# Fitting a nanobody to a helical, partly charged surface

How do you grip a surface where charged and greasy side chains sit shoulder to shoulder? Our site, on a metal-binding protein from Rhodobacterales, is mostly helical, with glutamates, arginines and glutamines among alanines, an isoleucine and a valine. Covering the nonpolar parts means taking water from their polar neighbours, and that has a price.

Here is the target: MTKTIDHCILICATCKGTGDANRMRAALAARVSKRFALRAVECMAGCDRPISVGLQGPGKTQYLFGEIETEADIEAISVFAQQYLTNETGWSKASDRPKELRNKTLARLPAPRSEGKL

And here is the starting nanobody: EVQLVESGGGVVQPGGSLRLSCAASGFTSSIGYGYWYRQAAGIERELIASIFRGDDTVYADSVKGRFTISRDNSENTMYLQMNSLRAEDTGLYYCVKRYFYSPYSGDYLDVWGQGTLVTVSS

The two are predicted to dock like this:
């Protein structure tokens, strides 16, 4: 069975503490593809709107969401993660994302450019 | 103990439609996700449709726009409507439900159906 971990979900452990981050990490780990590594990380500059959750994938647009707290928010991240996994570029319009995330997008960054060689 | 039974598979011409059903029996829970997988001969199973606790659905690119996952909570049945079928859609179709212990729990149980065969041929 192939277990390729090539995506990442980042969960801020700074503003609400590591306990809350670890609980969210466990809940999301059960809900998203095993292709995602889930990491509790230090501040991503979203501390005004905790808990912030980032998504990254190879060659894909990167997202940071804030105010991820409730069952509905965890569900929304789980839905978005599945959309993100199946989307080659990772980019989607806000209306295609779960409604709970529409007003919680803190950042959307273009895919990192490789230097053409790596 | 929860069991899932798929039905609705069969032989259909290209361009045709089929509706698959996945009936759950035994104890059921509203805390779970539904999935459809398919498997063509010699290939690993492919996740093609997901339905989350709300109305949100996600599809593989290969079926997007042609297939629709849905469910009827009153009958505890999940469906896959397959339109505009193509030869490459031929395979065994499995329904899967993932049940969570609680809304915030990392613990879960996957239940798989036995599979129903779909053959798209002229």

Every structure and binding outcome here is a computer prediction, not a measurement. Numbering is sequential along each chain, with no antibody scheme. Substitutions are always in the nanobody, and each mutant is built from and compared with the baseline, our best design so far.

## The CDR3 tip and CDR2

We begin with Y104D+S105L. Y104 rests against target T70 and I74, while S105 makes a backbone hydrogen bond to target R31. The pair is predicted to weaken binding. No reliable bound arrangement emerges; trading a ring for a charge may be costly, but either substitution could be responsible.

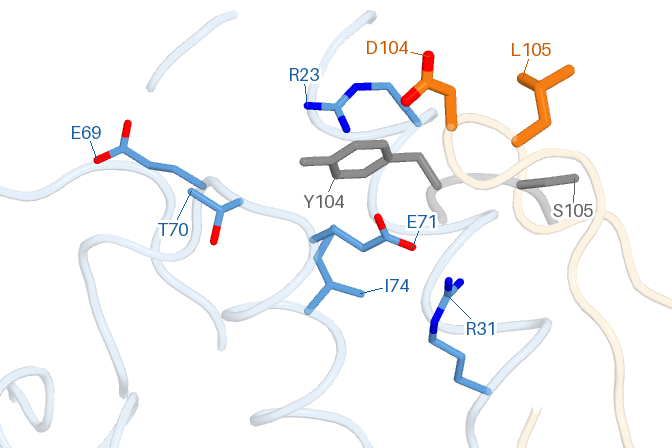
Y104D+S105L is shown with old side chains in gray, new ones in orange and target residues, including R31, T70 and I74, in blue. Here and below, any dashes link polar atoms that lie close in one sampled model; the text counts only contacts that most of the models share.

Now take F52N+R53A. F52 covers target S78, V79 and Q82. R53 forms a salt bridge with target E71 and meets E75 through packing and a backbone hydrogen bond. The predicted effect is strongly negative. The nanobody's placement becomes uncertain, perhaps because two large contacting side chains go at once.

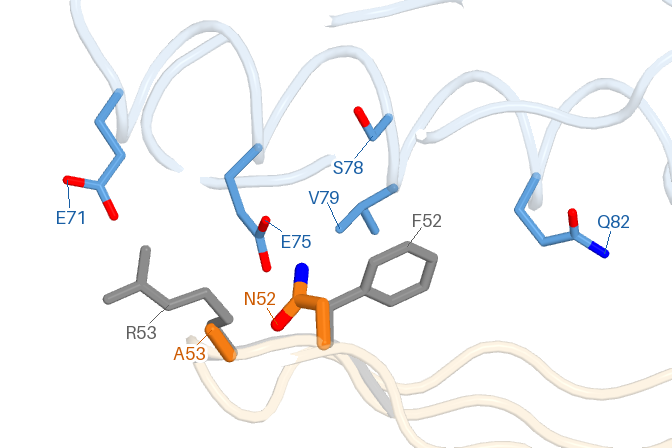
F52N+R53A is overlaid on the earlier pose, beside target E71, E75, S78, V79 and Q82.

R53S changes only the arginine that engages target E71 and E75. It is predicted to strengthen binding and becomes the baseline. Serine keeps just the backbone bond to E75. Apparently the salt bridge does not repay the cost of desolvating and ordering a long, charged side chain.

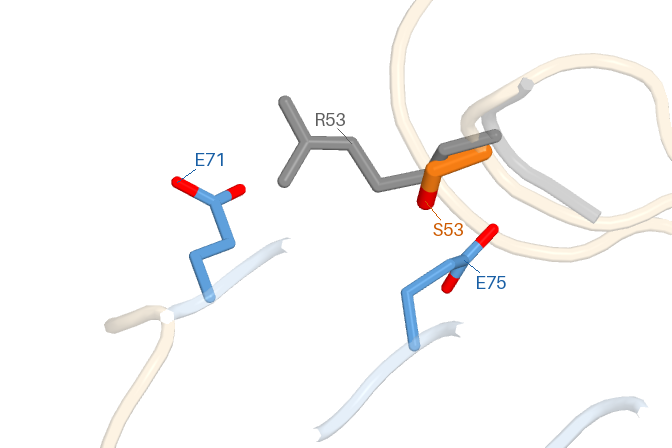
R53S appears with target E71 and E75.

In V58Q+Y59H, we replace a valine lying against target Q82 and Q83 and a tyrosine that grazes T86. This is predicted to be very harmful. With no dependable pose to inspect, we can only suspect that the valine's compact, nonpolar surface is missed.

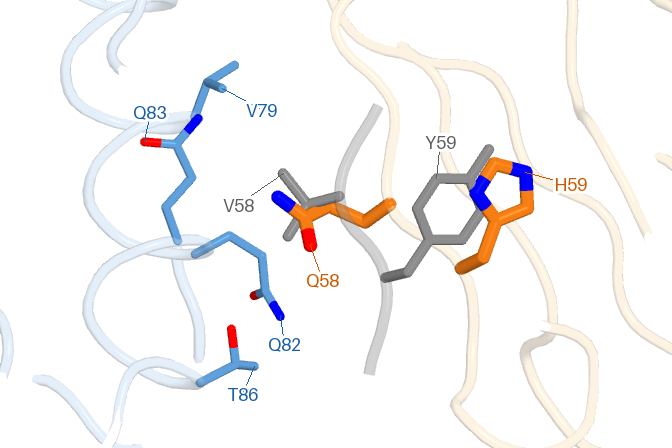
V58Q+Y59H is drawn near target V79, Q82, Q83 and T86.

## Aromatic side chains across the loops

Y35F removes the hydroxyl from a CDR1 residue that only brushes target R31. It is predicted to be neutral, and the baseline keeps tyrosine. The phenylalanine makes no lasting contact, suggesting a peripheral position.

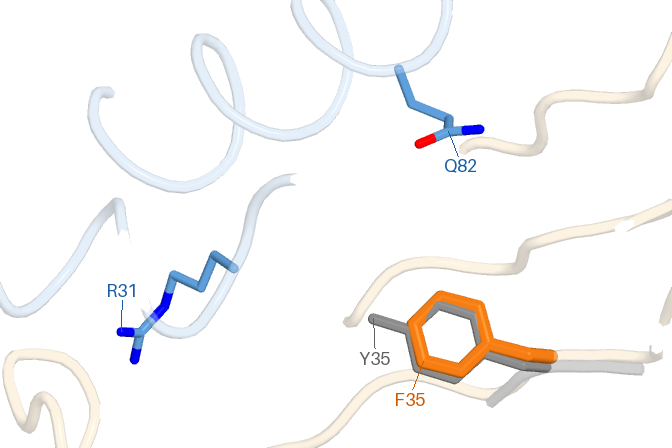
Y35F is shown with target R31 and Q82.

Consider D56S+Y104F. In this baseline, D56 sits against target V79, and Y104 against E71 and I74. The predicted effect is positive, so both are carried forward. S56 still meets V79, and F104 adds target R23 and T70, although nanobody Y33 loses its hydrogen bond and packing with target E75. A ring without a hydroxyl may settle better among the carbon-rich parts of these side chains, but removing an acid near an acidic helix could also help.

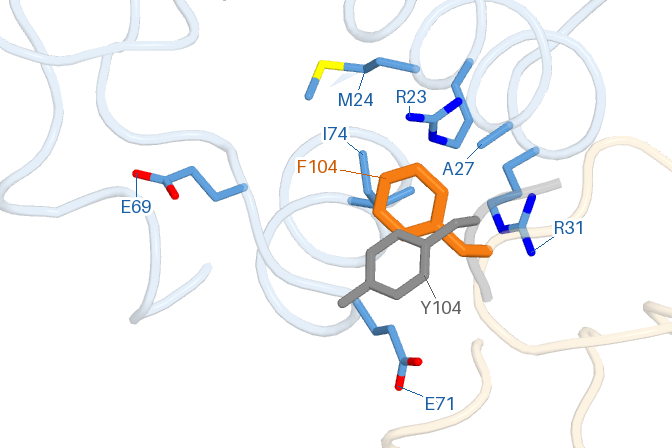
Y104F is seen among target residues including R23, E69, E71 and I74.

Y101K alters a CDR3 residue with no persistent target contact. It is predicted to be harmless but brings no gain, so the baseline stands. Lysine finds no partner either, which probably explains the indifference.

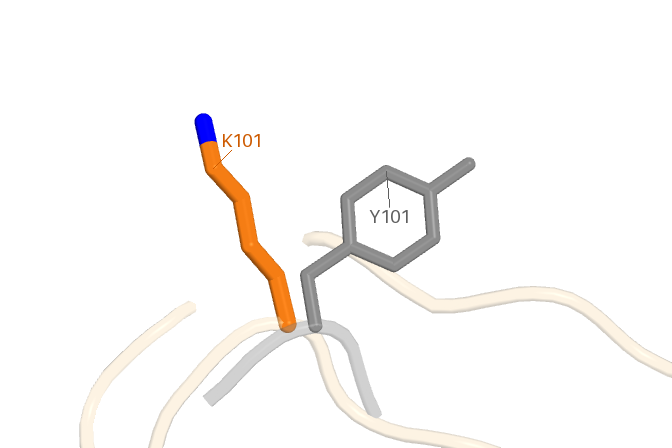
Y101K is shown with no target residue near enough to draw.

Next comes I31K+D55G+Y59F. Nanobody I31 and D55 have no stable hold on the target, and Y59 skims target T86. The trio is predicted to be beneficial and becomes the baseline. K31 stays unengaged, G55 lightly touches target E75, and F59 still skims T86. Elsewhere, nanobody Y33 regains its packing on E75, and F104 reaches target E69. A more positive net charge may suit these glutamates, though no single substitution can take the credit.

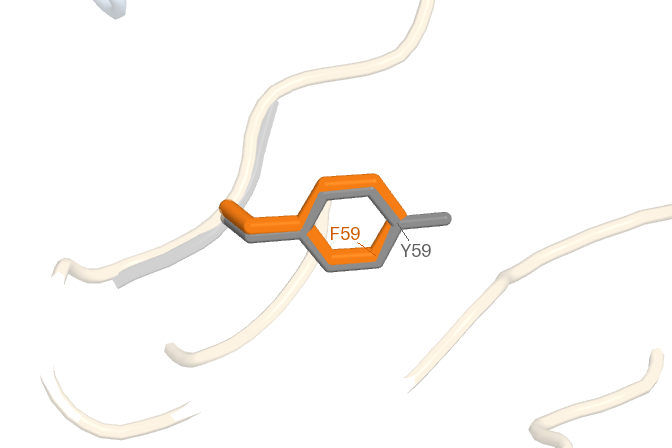
Y59F appears without any target residue in drawing range.

S53R+F59Y+F104Y restores three starting residues. S53 has its backbone bond to target E75, F59 grazes T86, and F104 nestles among R23, E69, T70, E71 and I74. The mutant is predicted to weaken binding greatly. R53 forms salt bridges with both E71 and E75, Y59 still grazes T86, and Y104 loses R23 and E69. The added ion pairs seem unable to offset what the combination costs.

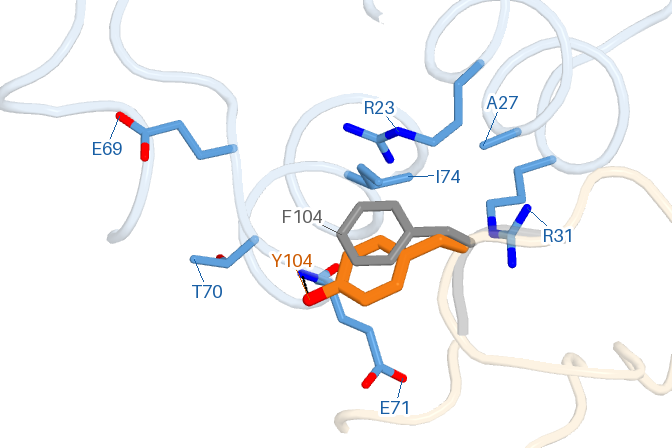
F104Y is drawn with target residues including R23, E69, T70, E71 and I74.

## Around target A30, R31 and E75

With S56I+Y99E+F100I, we change a serine on target V79, a tyrosine without steady contact, and a phenylalanine spanning target A30 and R31. This is predicted to be highly deleterious. I56 retains V79 and E99 remains unengaged, but I100 reaches only R31. Nanobody S105 also loses its bond to R31, and F104 its contact with target E69, hinting that CDR3 shifts.

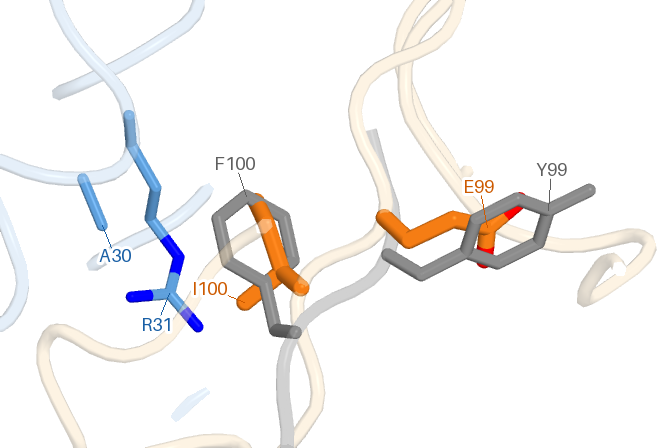
Y99E+F100I is shown beside target A30 and R31.

S50G+Y108F involves a serine just touching target Q82 and a tyrosine resting on A30. The predicted effect is sharply negative. G50 has no regular contact, while F108 stays on A30. Nanobody V58 trades target Q83 for V79, nanobody Y33 gains a hydrogen bond to target R31, and nanobody D61 meets target T86. The interface seems to readjust, but these contacts do not explain so large a loss.

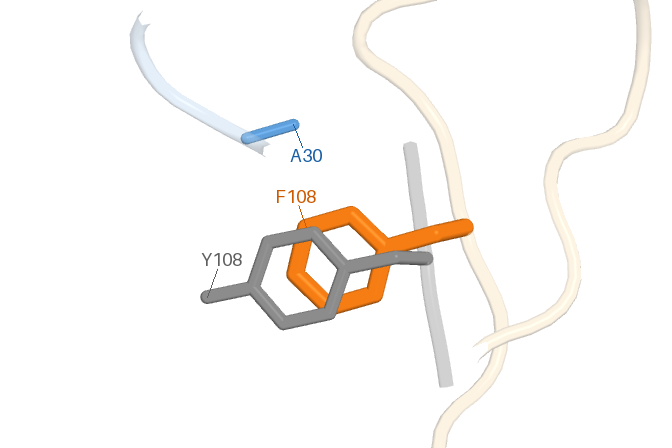
Y108F is pictured with target A30.

G32Y+G54S replaces two glycines: G32 has no consistent contact, and G54 makes a backbone hydrogen bond to target E75. The pair is predicted to be neutral and is not kept. Y32 finds no partner, while S54 keeps the backbone bond and adds another hydrogen bond to E75. That bond may merely replace one to water.

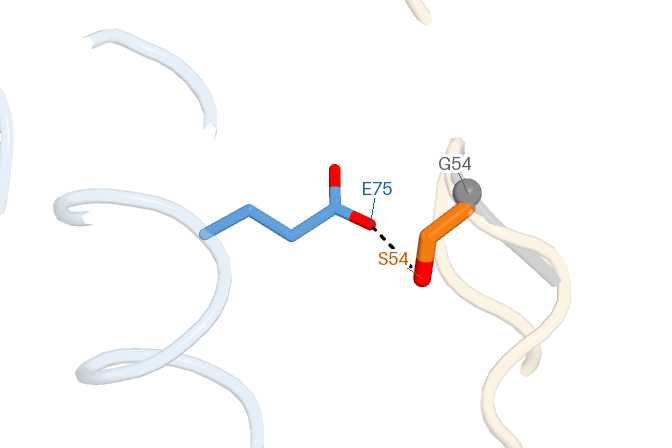
G54S appears next to target E75.

F100W enlarges the ring lying across target A30 and R31. On its own, it is predicted to weaken binding severely. Tryptophan touches the same residues, so the contacts offer no explanation; its bulk may fit this spot poorly.

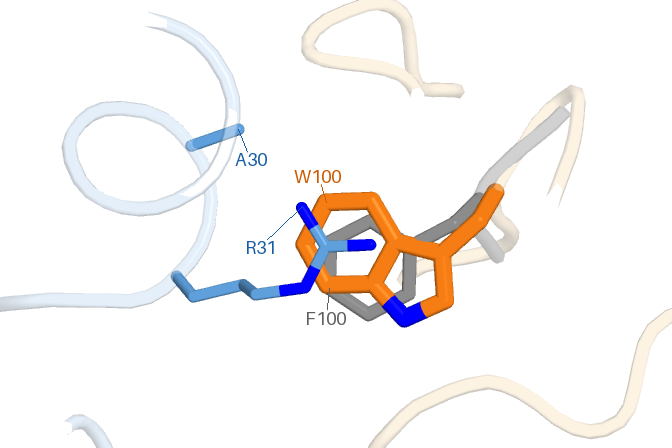
F100W is drawn against target A30 and R31.

In F52K+S105D, charges replace a ring that now covers target E75, S78 and V79 and a serine with a backbone bond to R31. The mutant is predicted to be very harmful. No trustworthy pose results. Although each new charge has an opposite one nearby on the target, that probably cannot substitute for close packing.

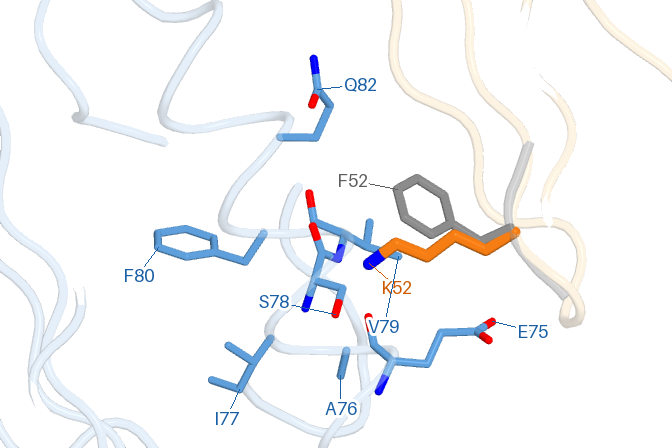
F52K is superimposed on the earlier pose, near target residues including E75, S78 and V79.

## CDR3 and its neighbouring loops

Turn to R98K+P103Y+S105K. R98 hydrogen-bonds to the backbone of target A30. P103 and S105 make backbone bonds to target R31, and P103 also leans on E71. The predicted effect is heavily negative. K98 preserves the A30 bond, and Y103 packs against target T70 and E71 and bonds to their backbone. However, both R31 bonds vanish, and nanobody F104 loses target E69, T70 and E71. Plausibly, the loop loses a shape that proline helps to hold.

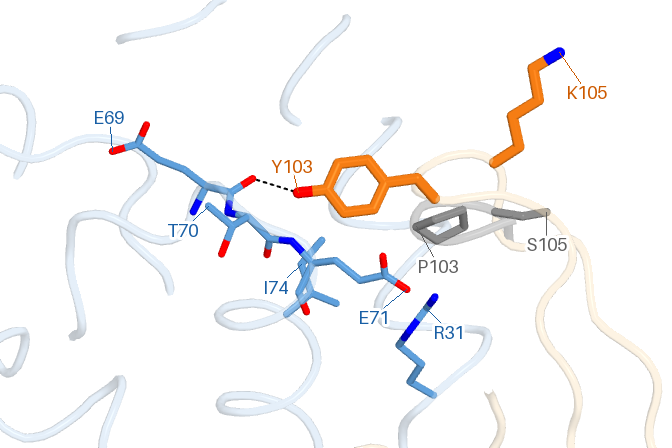
P103Y+S105K is shown with target R31, E69, T70, E71 and I74.

Y33P replaces the CDR1 ring that touches both target R31 and E75. It is predicted to be strongly deleterious. Proline makes no sustained contact, so the likely cost is a lost bridge between two parts of the site, perhaps with backbone strain as well.

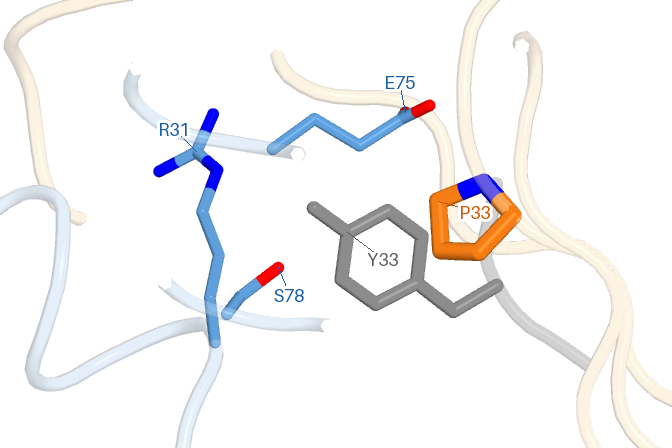
Y33P appears with target R31, E75 and S78.

S53R+F104Y revisits the serine bonded to target E75 and the ring among target R23, E69, T70, E71 and I74, leaving F59 in place. It is predicted to weaken binding. R53 keeps the backbone bond and forms a salt bridge with E71; Y104 bonds to the E71 backbone but loses R23 and E69. Again, polar gains seem not to cover lost packing. The penalty is milder than with F59Y included, suggesting that F59 contributes despite its marginal contact.

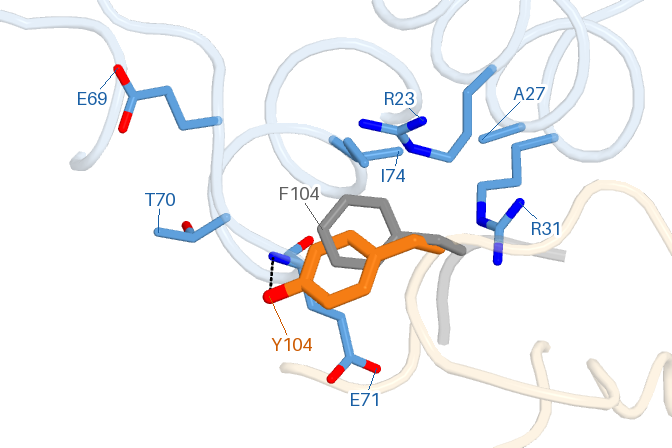
F104Y is pictured amid target residues including R23, E69, T70, E71 and I74.

## The whole interface

The best design carries I31K+R53S+D55G+D56S+Y59F+Y104F. It has a confidently modelled interface and is predicted to bind far better than the start.

Its sequence is: EVQLVESGGGVVQPGGSLRLSCAASGFTSSKGYGYWYRQAAGIERELIASIFSGGSTVFADSVKGRFTISRDNSENTMYLQMNSLRAEDTGLYYCVKRYFYSPFSGDYLDVWGQGTLVTVSS

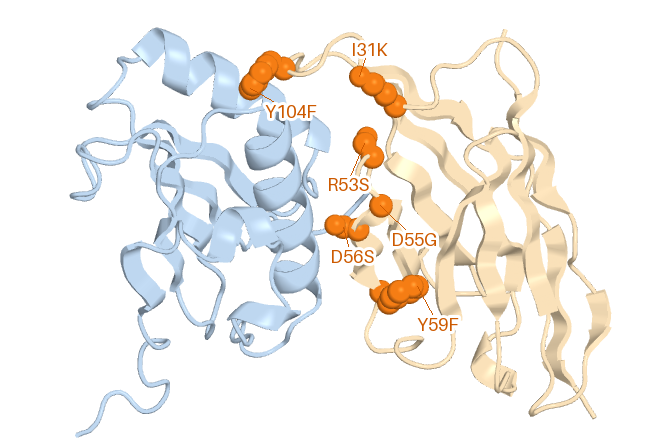
The final complex shows the target in pale blue and the nanobody in pale orange, with side chains that differ from the start as orange spheres.

So what does this target want? The predictions favor well-fitted aromatic rings: Y33 across target R31 and E75, F52 on target E75, S78 and V79, F100 on target A30 and R31, and F104 in the target patch around R23 and I74. Only positions 33 and 100 among these are tested alone.

Around the rings, the favored design uses small S53 and G54 for backbone bonds to target E75, and P103 and S105 for backbone bonds to target R31. Nanobody R98 and Y108 hold target A30, while compact S56 and V58 cover target V79, Q82 and Q83. Fewer acids in CDR2 and phenylalanine at 59 also accompany predicted gains.

The predictions argue against tryptophan at 100, proline at 33 and arginine at 53, and against combinations that swap contacting rings for polar side chains or disturb the CDR3 tip. On this surface, they favor close fit over extra salt bridges.